The antibody Fv covered a mostly helical surface of an ANTAR domain-containing protein from Streptomyces, where tyrosine, tryptophan and proline side chains lay among polar and charged ones.

Target sequence: MARCDDHDREIAVLRAQAEQLKRALGKNAVVDQAIGVVITYGGVDAETGREVLEEVSRRTDTEPAQVAEHLVRWPRRTWLPATLHQVLDAALERARSAASRADSQDGSRPASAP

Starting Fv: VH: QVQLQESGPGLVKPSETLSLTCTVSGFSGRLQFHHWVRQAPGKGLEWLGVISSAGSANYNTPFTSRLTISVDTSKNQFSLKLSSVTAADTAVYYCARFNPGRNEHWGQGTLVTVSS VL: EIVLTQSPDFQSVTPKEKVTITCRASQSVEYALHWYQQKPDQSPKLLIKHASTLQSGIPSRFSGSGSGTDFTLTINSLEAEDAATYYCQQNNREIYTFGQGTKLEIK

The predicted pose of the binder on its target:
Amino acid sequence: MARCDDHDREIAVLRAQAEQLKRALGKNAVVDQAIGVVITYGGVDAETGREVLEEVSRRTDTEPAQVAEHLVRWPRRTWLPATLHQVLDAALERARSAASRADSQDGSRPASAP
Amino acid sequence: QVQLQESGPGLVKPSETLSLTCTVSGFSGRLQFHHWVRQAPGKGLEWLGVISSAGSANYNTPFTSRLTISVDTSKNQFSLKLSSVTAADTAVYYCARFNPGRNEHWGQGTLVTVSS
Amino acid sequence: EIVLTQSPDFQSVTPKEKVTITCRASQSVEYALHWYQQKPDQSPKLLIKHASTLQSGIPSRFSGSGSGTDFTLTINSLEAEDAATYYCQQNNREIYTFGQGTKLEIK
């Protein structure tokens, strides 16, 4: 039978570990969260999600953090600026085409995107 | 493959609440945006609102006081409730998923008639 | 609210002819203008997104152009199966709106 003091001590340790992880992740949190939005929206892996975010930043001439702020707000706001949305969709479509070519090539080397 | 299916009563009395459910088959757990659109007989399309898979909703202005859209991600369902209905609310109601980077999907529509 | 006004409301057309449908927005929607086709007793079907991007599976005879407030859907060589009602739709604001529709019939 568990004692209350043992459970309280375990909870305190877990909370301290959680706060330390929060601080370590906070440096790039908005960009990392935005990559997560791209992954869940586009159905792509993390490497592709990061590449898509970088492509959107380049094609819109917008800093990655600014793109990321829009993407992070999108699930709550239910709306994304039209230019970002258009470029995001085009980048995801190109990523799907590249993945299809890589599967055909037996996966030994990524195909160039068209 | 993703399919959407509207369900609910086809007849609703004036002043009562119209209630519909959309069941989505296929991919779940993704960031998705689900919409309700209606079409009165012989008329054009009217956007009602949207809900994200995160549970946030946005409504067309005329409906902000009467319309509630909700989502149950565990059942892959989202729902519409429209209160205080009149004959003007008679329409075919469509649910849809607008994912512009992927195929867009619409349900087949369900006619709801508001009549005594 | 952004009002989308289509022209014409109705047009009777001959197969093989070029058809042009216009959509005018009351305020700029940039490129956030999309075109839908709806055949009788069917759900709407997306043809063109972001003013000019043709959707997969849509015949190449369909094209879209424009930006800002003035947009055009073009069917370059009409087929009998293109008889339908066409809608423009914008999402440049958090409130989406549709145009009133353009019905095309075959002569």
């Amino acid at each position: 039978m568990a004692r209350c003091d043992d459970h309280d001590r375990e909870i305190a340790v877990l909370r301290a570990q959680a706060e330390q992880l929060k601080r370590a992740l906070g440096k790039n949190a908005v960009v990392d969260q935005a990559i997560g939005v791209v992954i869940t929206y586009g159905g792509v892996d993390a490497e592709t999600g990061r590449e898509v975010l970088e492509e959107v930043s380049r094609r819109t001439d917008t800093e990655p953090a600014q793109v990321a702020e829009h993407l992070v707000r999108w699930p709550r706001r239910t709306w994304l600026p039209a230019t970002l949305h258009q470029v995001l969709d085009a980048a995801l479509e190109r990523a799907r085409s590249a993945a299809s070519r890589a599967d055909s090539q037996d996966g030994s080397r990524p195909a160039s995107a068209p | 493959q993703v399919q959407l299916q509207e369900s609910g009563p086809g007849l609703v009395k004036p002043s009562e609440t119209l209630s519909l459910t959309c069941t989505v088959s296929g991919f779940s757990g993704r960031l998705q945006f689900h919409h309700w659109v209606r079409q009165a007989p012989g008329k054009g399309l009217e956007w009602l609102g949207v809900i994200s898979s995160a549970g946030s909703a946005n409504y067309n202005t005329p409906f902000t006081s009467r319309l509630t859209i909700s989502v149950d991600t565990s059942k892959n369902q989202f729902s519409l409730k429209l209160s205080s209905v009149t004959a003007a609310d008679t329409a075919v109601y469509y649910c849809a998923r607008f994912n512009p980077g992927r195929n867009e999907h619409w349900g087949q529509g369900t006619l709801v008639t508001v009549s005594s | 609210e952004i009002v989308l006004t289509q022209s014409p409301d109705f047009q009777s057309v001959t197969p093989k002819e070029k058809v042009t449908i216009t959509c005018r927005a009351s305020q700029s929607v940039e490129y956030a203008l999309h075109w839908y086709q709806q055949k009788p007793d069917q759900s709407p079907k997306l043809l063109i997104k972001h003013a000019s991007t043709l959707q997969s599976g849509i015949p190449s005879r369909f094209s879209g152009s424009g930006s800002g407030t003035d947009f055009t859907l073009t069917i370059n060589s009409l087929e009998a199966e293109d008889a339908a009602t066409y809608y423009c739709q914008q999402n440049n604001r958090e409130i989406y709106t549709f145009g009133q529709g353009t019905k095309l019939e075959i002569k």

Every structure and binding effect described here was computed, not measured. Binder residues carry H: or L: for the heavy or light chain, numbered sequentially along each, and target residues have no prefix. Each step was made from, and compared with, the best design so far, called the reference.

## Step 1: L:His50

L:p.His50Gln, in CDR-L2, ranked about level with the starting design. The histidine had rested against Gln86; glutamine kept that contact, reached Ala82 and hydrogen-bonded to Thr83. Heavy-chain packing on Thr40 and Tyr41 thinned, perhaps cancelling the gain, and the histidine stayed.

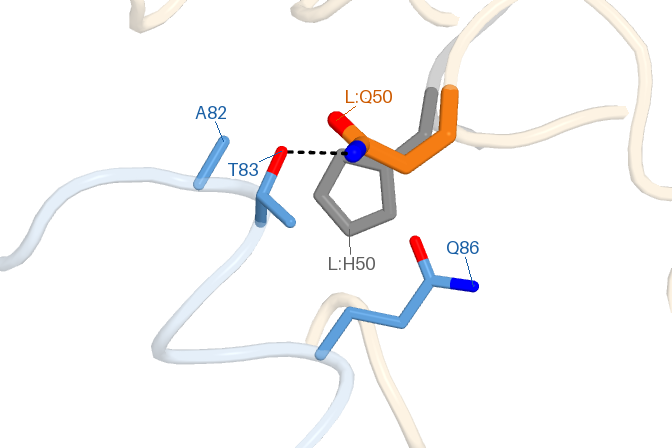
L:p.His50Gln beside Ala82, Thr83 and Gln86, with the old binder laid onto the new pose (old side chain gray, new orange, target blue). The close-ups each come from a single predicted structure, whose polar contacts are dashed; the text follows the consensus of the predictions, so the two can differ.

## Step 2: CDR-H3, CDR-L2 and CDR-L3

Together, H:p.Pro100Lys, L:p.His50Thr, L:p.Asn91Trp and L:p.Glu94Trp ranked far worse and were dropped. The lysine exchanged Tyr41 for Asp89, while the threonine still met Gln86. Both tryptophans found packing, but the backbone hydrogen bond from L:Asn91 to Trp79 and the salt bridge from L:Glu94 to Arg77 were gone. No single replacement could be blamed.

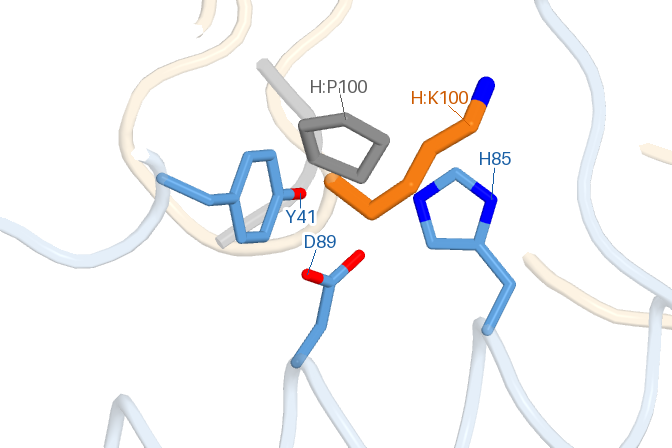
H:p.Pro100Lys with Tyr41, His85 and Asp89.

## Step 3: L:His50

L:p.His50Tyr was predicted to bind better and became the reference. Tyrosine lay against Gln86 as histidine had, and H:Phe33 gained contact with Tyr41. The larger ring may have covered the glutamine's flat amide more fully, although the contacts said little about why it helped.

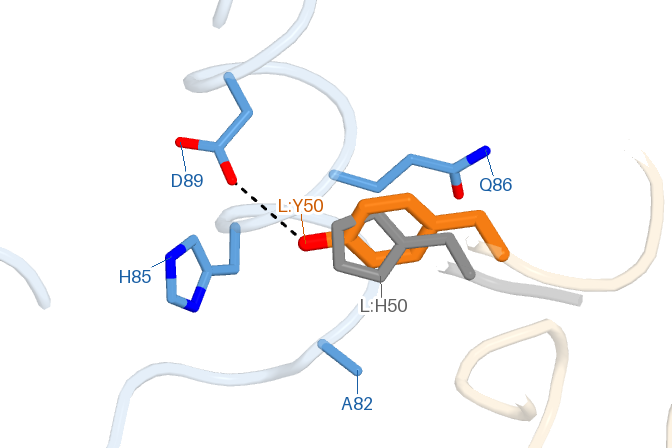
L:p.His50Tyr among Ala82, His85, Gln86 and Asp89.

## Step 4: H:Leu31

H:p.Leu31Ile, in CDR-H1, ranked far worse, so leucine remained. Isoleucine still touched Thr40 and Pro75 and added Val37, but the backbone-to-backbone hydrogen bond with Thr40 disappeared, and neither this residue nor H:Phe33 packed against Tyr41 any longer. Branching next to the main chain plausibly pushed the loop out of its bonding geometry.

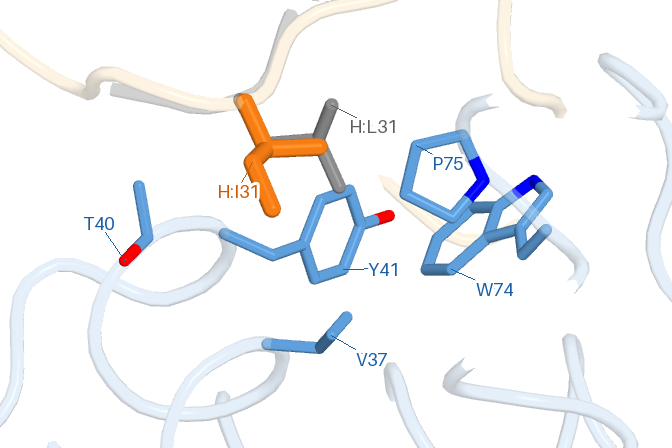
H:p.Leu31Ile with Val37, Thr40, Tyr41 and Pro75.

## Step 5: H:Asn103

With H:p.Asn103Pro, the ranking hardly moved and the reference stood. Neither residue held a lasting contact with the target from this part of CDR-H3. H:Phe33 again left Tyr41, suggesting that this loss alone had not caused the drop in step 4.

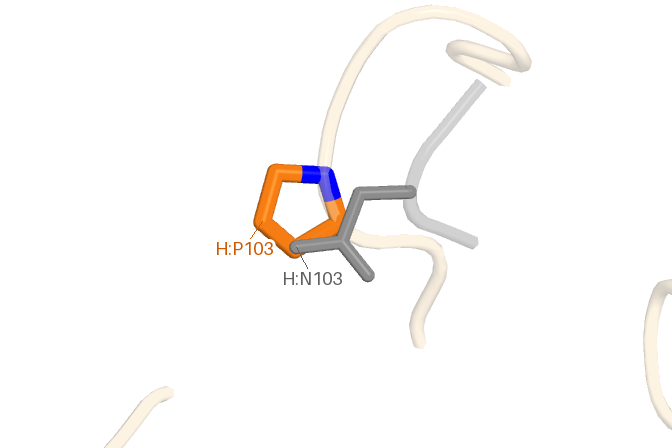
H:p.Asn103Pro, with no target residue near enough to draw.

## Step 6: L:Arg93

L:p.Arg93Ser, in CDR-L3, left predicted binding essentially unchanged and was not adopted. Both residues hydrogen-bonded to Trp79 through their backbone, which probably made the side chain dispensable.

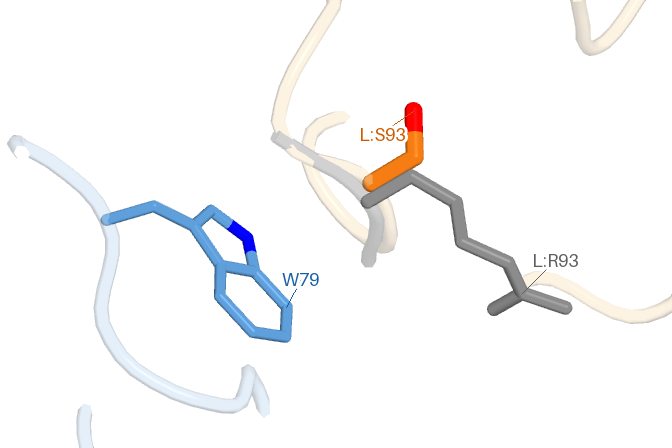
L:p.Arg93Ser next to Trp79.

## Step 7: H:Ala57

The CDR-H2 replacement H:p.Ala57Tyr was predicted to bind far worse and was discarded. Tyrosine only grazed Thr78, as alanine had. Elsewhere, H:Arg102 came close to the similarly positive Arg96, and H:Phe33 lost Tyr41. The added bulk may have shifted the binder into that repulsion.

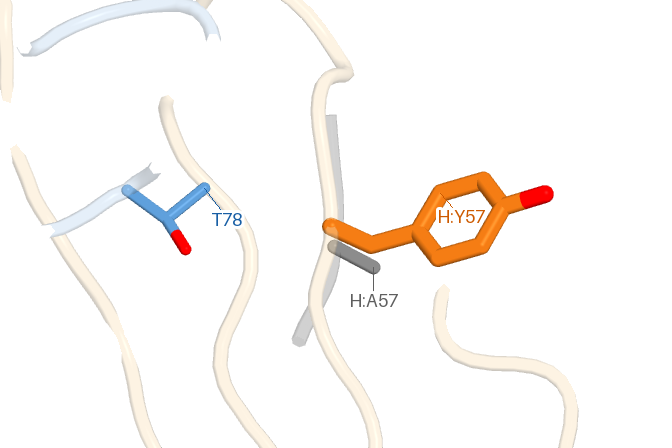
H:p.Ala57Tyr near Thr78.

## Step 8: H:Pro100

On its own, H:p.Pro100Lys ranked about the same as the reference, which was retained. Packing moved from Tyr41 to Asp89, an acidic neighbour suited to lysine. H:Asn99 and H:Ser56 gained hydrogen bonds to the backbones of Tyr41 and Arg76, respectively, while L:Asn91 lost its bond to Trp79. The lysine alone therefore seemed unlikely to explain step 2.

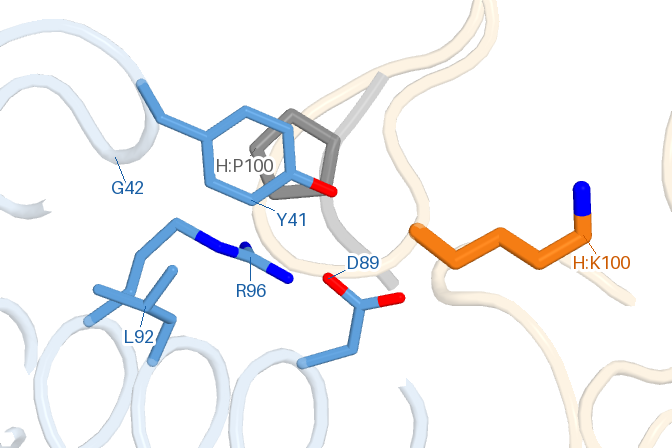
H:p.Pro100Lys with Tyr41, Asp89, Leu92 and Arg96.

## Step 9: CDR1 and CDR3 of both chains

The combination of H:p.Phe33Tyr, H:p.Arg102Met, L:p.Ala32Gly and L:p.Tyr96Phe ranked far worse and was set aside. H:Tyr33 kept Trp74 and Thr78 but traded Tyr41 for Pro75, and the methionine settled against Tyr41 and Asp89. Both light-chain positions remained marginal, while L:Asn92 gained a hydrogen bond to the Ala82 backbone. These contacts did not explain so large a fall.

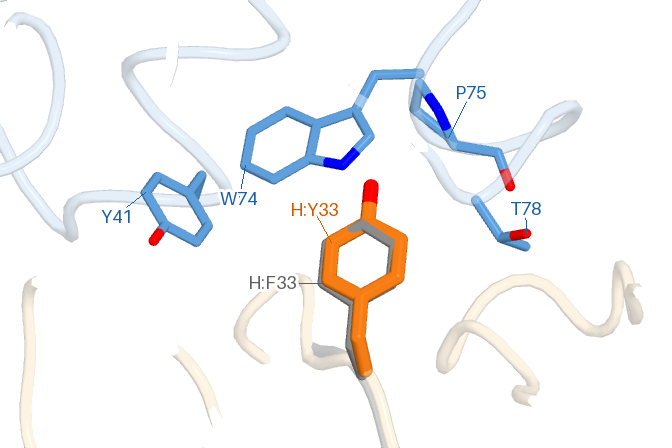
H:p.Phe33Tyr among Tyr41, Trp74, Pro75 and Thr78.

## Step 10: CDR-H2, CDR-H3, CDR-L1 and CDR-L2

A design carrying H:p.Ala54Val, H:p.Pro100Phe, L:p.Ala32Tyr and L:p.Tyr50Thr was predicted to bind about as well as the reference and did not displace it. Valine packed against Pro75, and L:Tyr32 met Ala82 and hydrogen-bonded to Thr83. However, phenylalanine sat on His85 instead of Tyr41, threonine scarcely reached Gln86, and H:Gly101 lost its backbone bond to Asp89. Gains and losses may have balanced.

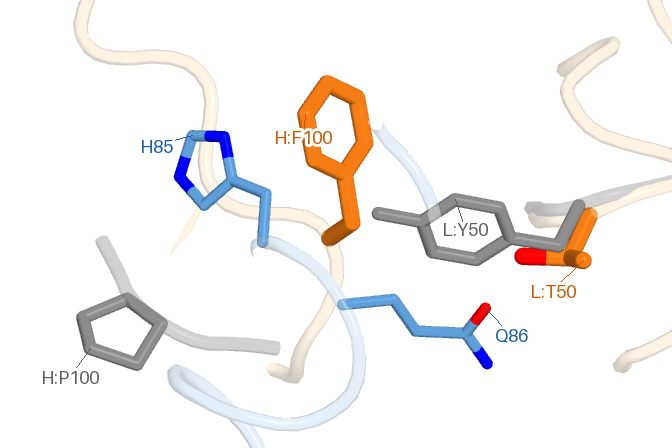
H:p.Pro100Phe and L:p.Tyr50Thr with His85 and Gln86, the old binder laid onto the new pose.

## Step 11: CDR-H2, CDR-H3 and CDR-L3

H:p.Ser52Asn, H:p.Ala57Val, H:p.Pro100Leu and L:p.Asn92Asp together ranked far worse and were not kept. In the reference, H:Ser52 had hydrogen-bonded to the Pro75 backbone and H:Pro100 had leaned on Tyr41, while the other two only brushed the target. The variant could not be placed reliably, leaving the cause unresolved.

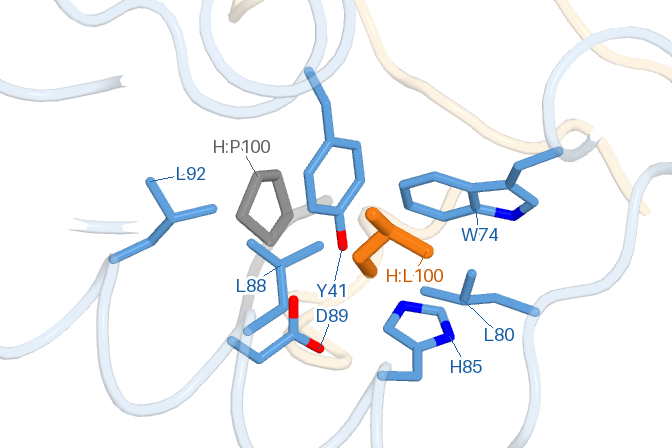
H:p.Pro100Leu near Tyr41, Trp74, His85 and Leu92, the variant laid onto the earlier pose.

## Step 12: CDR-H2, CDR-H3 and CDR-L3

H:p.Ser56Gly, H:p.Phe98Tyr, H:p.Arg102Gln and L:p.Glu94Pro together ranked better, and all were carried forward. Glycine gave up close packing on Arg76, but nearby H:Ala54 now lay against Pro75 and bonded to Arg76 through its own backbone. H:Tyr98 reached Asp89, where phenylalanine had made no stable contact, and H:Pro100 added Leu92. H:Gln102 lacked the arginine's glancing contact with Asp89.

L:Pro94 stayed on Trp79 without the salt bridge to Arg77. The backbone bonds from H:Gly101 to Asp89 and from L:Asn91 and L:Arg93 to Trp79 also went. A better-seated CDR-H2 and less positive charge near Arg96 may have outweighed these losses, but none of the replacements was tested alone.

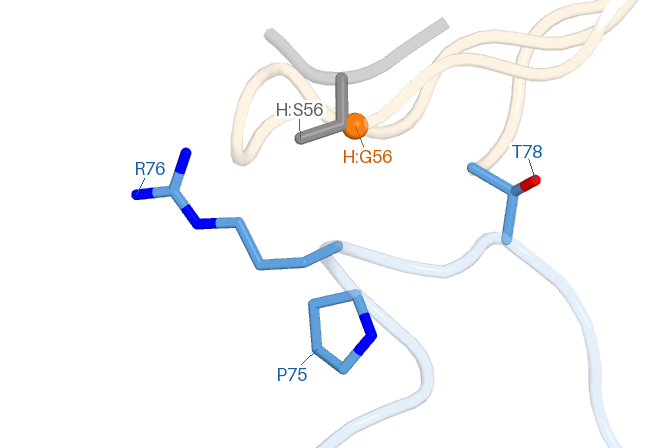
H:p.Ser56Gly beside Pro75, Arg76 and Thr78.

## Step 13: H:Leu31

H:p.Leu31Gly made no appreciable difference to the ranking, and the reference kept its leucine. Glycine lost the packing on Thr40, Tyr41 and Pro75 but preserved the backbone bond to Thr40. CDR-H3 gained contacts with Tyr41, Trp74 and Asp89, while H:Arg30, H:Ala54 and L:Glu30 lost some of theirs. Set beside isoleucine in step 4, this suggested that backbone geometry mattered more here than hydrophobic bulk.

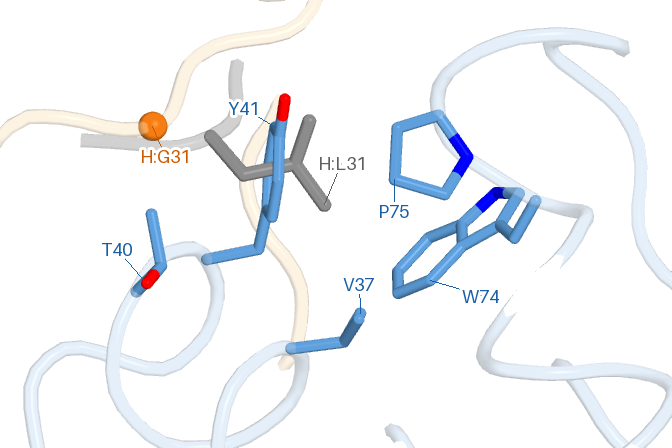
H:p.Leu31Gly with Thr40, Tyr41, Trp74 and Pro75.

## Step 14: The heavy-chain loops and CDR-L3

With H:p.Phe33Met, H:p.Val50Pro, H:p.Pro100Ala and L:p.Asn91Arg, the Fv was predicted to bind worse, and the reference held. Methionine kept Trp74 and gained Thr78 but lost Tyr41 and Pro75; H:Pro50 met Thr78 as valine had. Alanine retained Tyr41, lost Leu92 and made a backbone bond to Arg96, while position L:91 stayed peripheral. L:Tyr50 gained a bond to the Gln86 backbone, but the salt bridge from L:Lys49 to Glu93 broke. Losing a ring from the aromatic patch may have contributed.

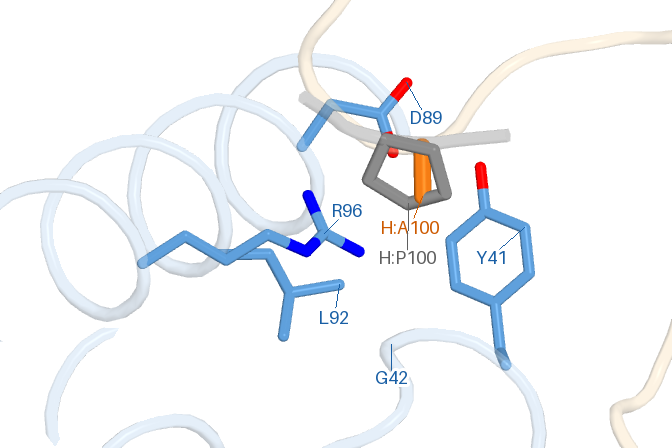
H:p.Pro100Ala with Tyr41, Asp89, Leu92 and Arg96.

## Step 15: CDR-H1, CDR-H2, CDR-L2 and CDR-L3

The set H:p.Leu31Gly, H:p.Ala54Ser, L:p.Tyr50His and L:p.Ile95Pro ranked far worse and was rejected. Previously, H:Leu31 had engaged Thr40, Tyr41 and Pro75, H:Ala54 had met Pro75 and Arg76, and L:Tyr50 had covered Gln86; L:Ile95 had no regular partner. No trustworthy pose emerged for comparison. Glycine had been tolerated alone and histidine reversed step 3, but the loss could not be apportioned.

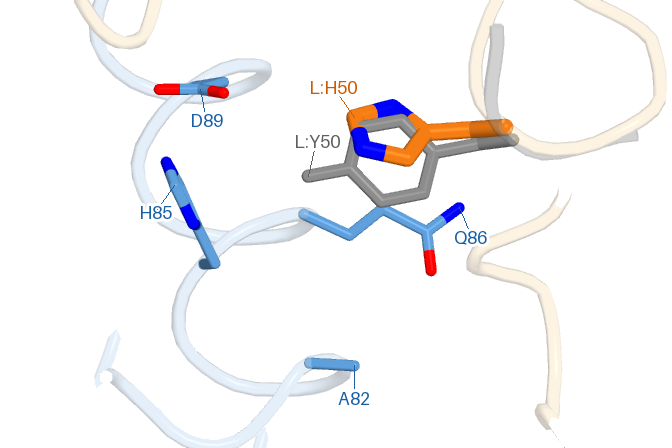
L:p.Tyr50His near Ala82, His85, Gln86 and Asp89, the variant laid onto the earlier pose.

## The resulting design and the target's preferences

The best design was that of step 12, which ranked far better than the start and had a confidently predicted interface. It carried L:p.His50Tyr, H:p.Ser56Gly, H:p.Phe98Tyr, H:p.Arg102Gln and L:p.Glu94Pro.

Final Fv: VH: QVQLQESGPGLVKPSETLSLTCTVSGFSGRLQFHHWVRQAPGKGLEWLGVISSAGGANYNTPFTSRLTISVDTSKNQFSLKLSSVTAADTAVYYCARYNPGQNEHWGQGTLVTVSS VL: EIVLTQSPDFQSVTPKEKVTITCRASQSVEYALHWYQQKPDQSPKLLIKYASTLQSGIPSRFSGSGSGTDFTLTINSLEAEDAATYYCQQNNRPIYTFGQGTKLEIK

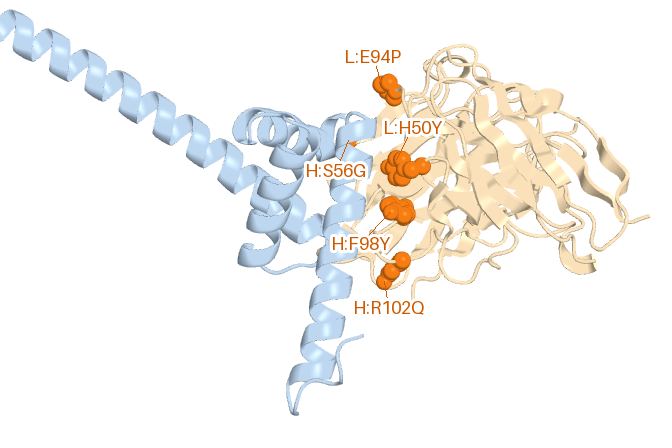
The whole final complex, with the target pale blue, the binder pale orange and the side chains that differ from the start as orange spheres.

The predictions favored a heavy chain fitted closely around Thr40, Tyr41, Trp74 and Pro75. That meant a residue at H:31 able to keep the backbone bond to Thr40, with H:Arg30 and the ring of H:Phe33 alongside. Small CDR-H2 side chains followed the stretch from Pro75 to Thr78, with H:Ser52 and H:Ala54 supplying hydrogen bonds.

On the helix bearing Gln86, tyrosine at L:50 was the only individually demonstrated gain in ranking. H:Tyr98 on Asp89, a neutral H:Gln102, H:Gly56 and L:Pro94 on Trp79 were favored as a group. L:Glu30 and L:Lys49 added polar contacts with Thr83 and Glu93, while H:100, H:103 and L:93 tolerated the single replacements tried.

The predictions argued against β-branched isoleucine at H:31 and bulky tyrosine at H:57, and more tentatively against replacing H:Phe33 or bringing positive charge close to Arg96. Extra contacts were no guarantee of better predicted binding when existing ones were lost in exchange.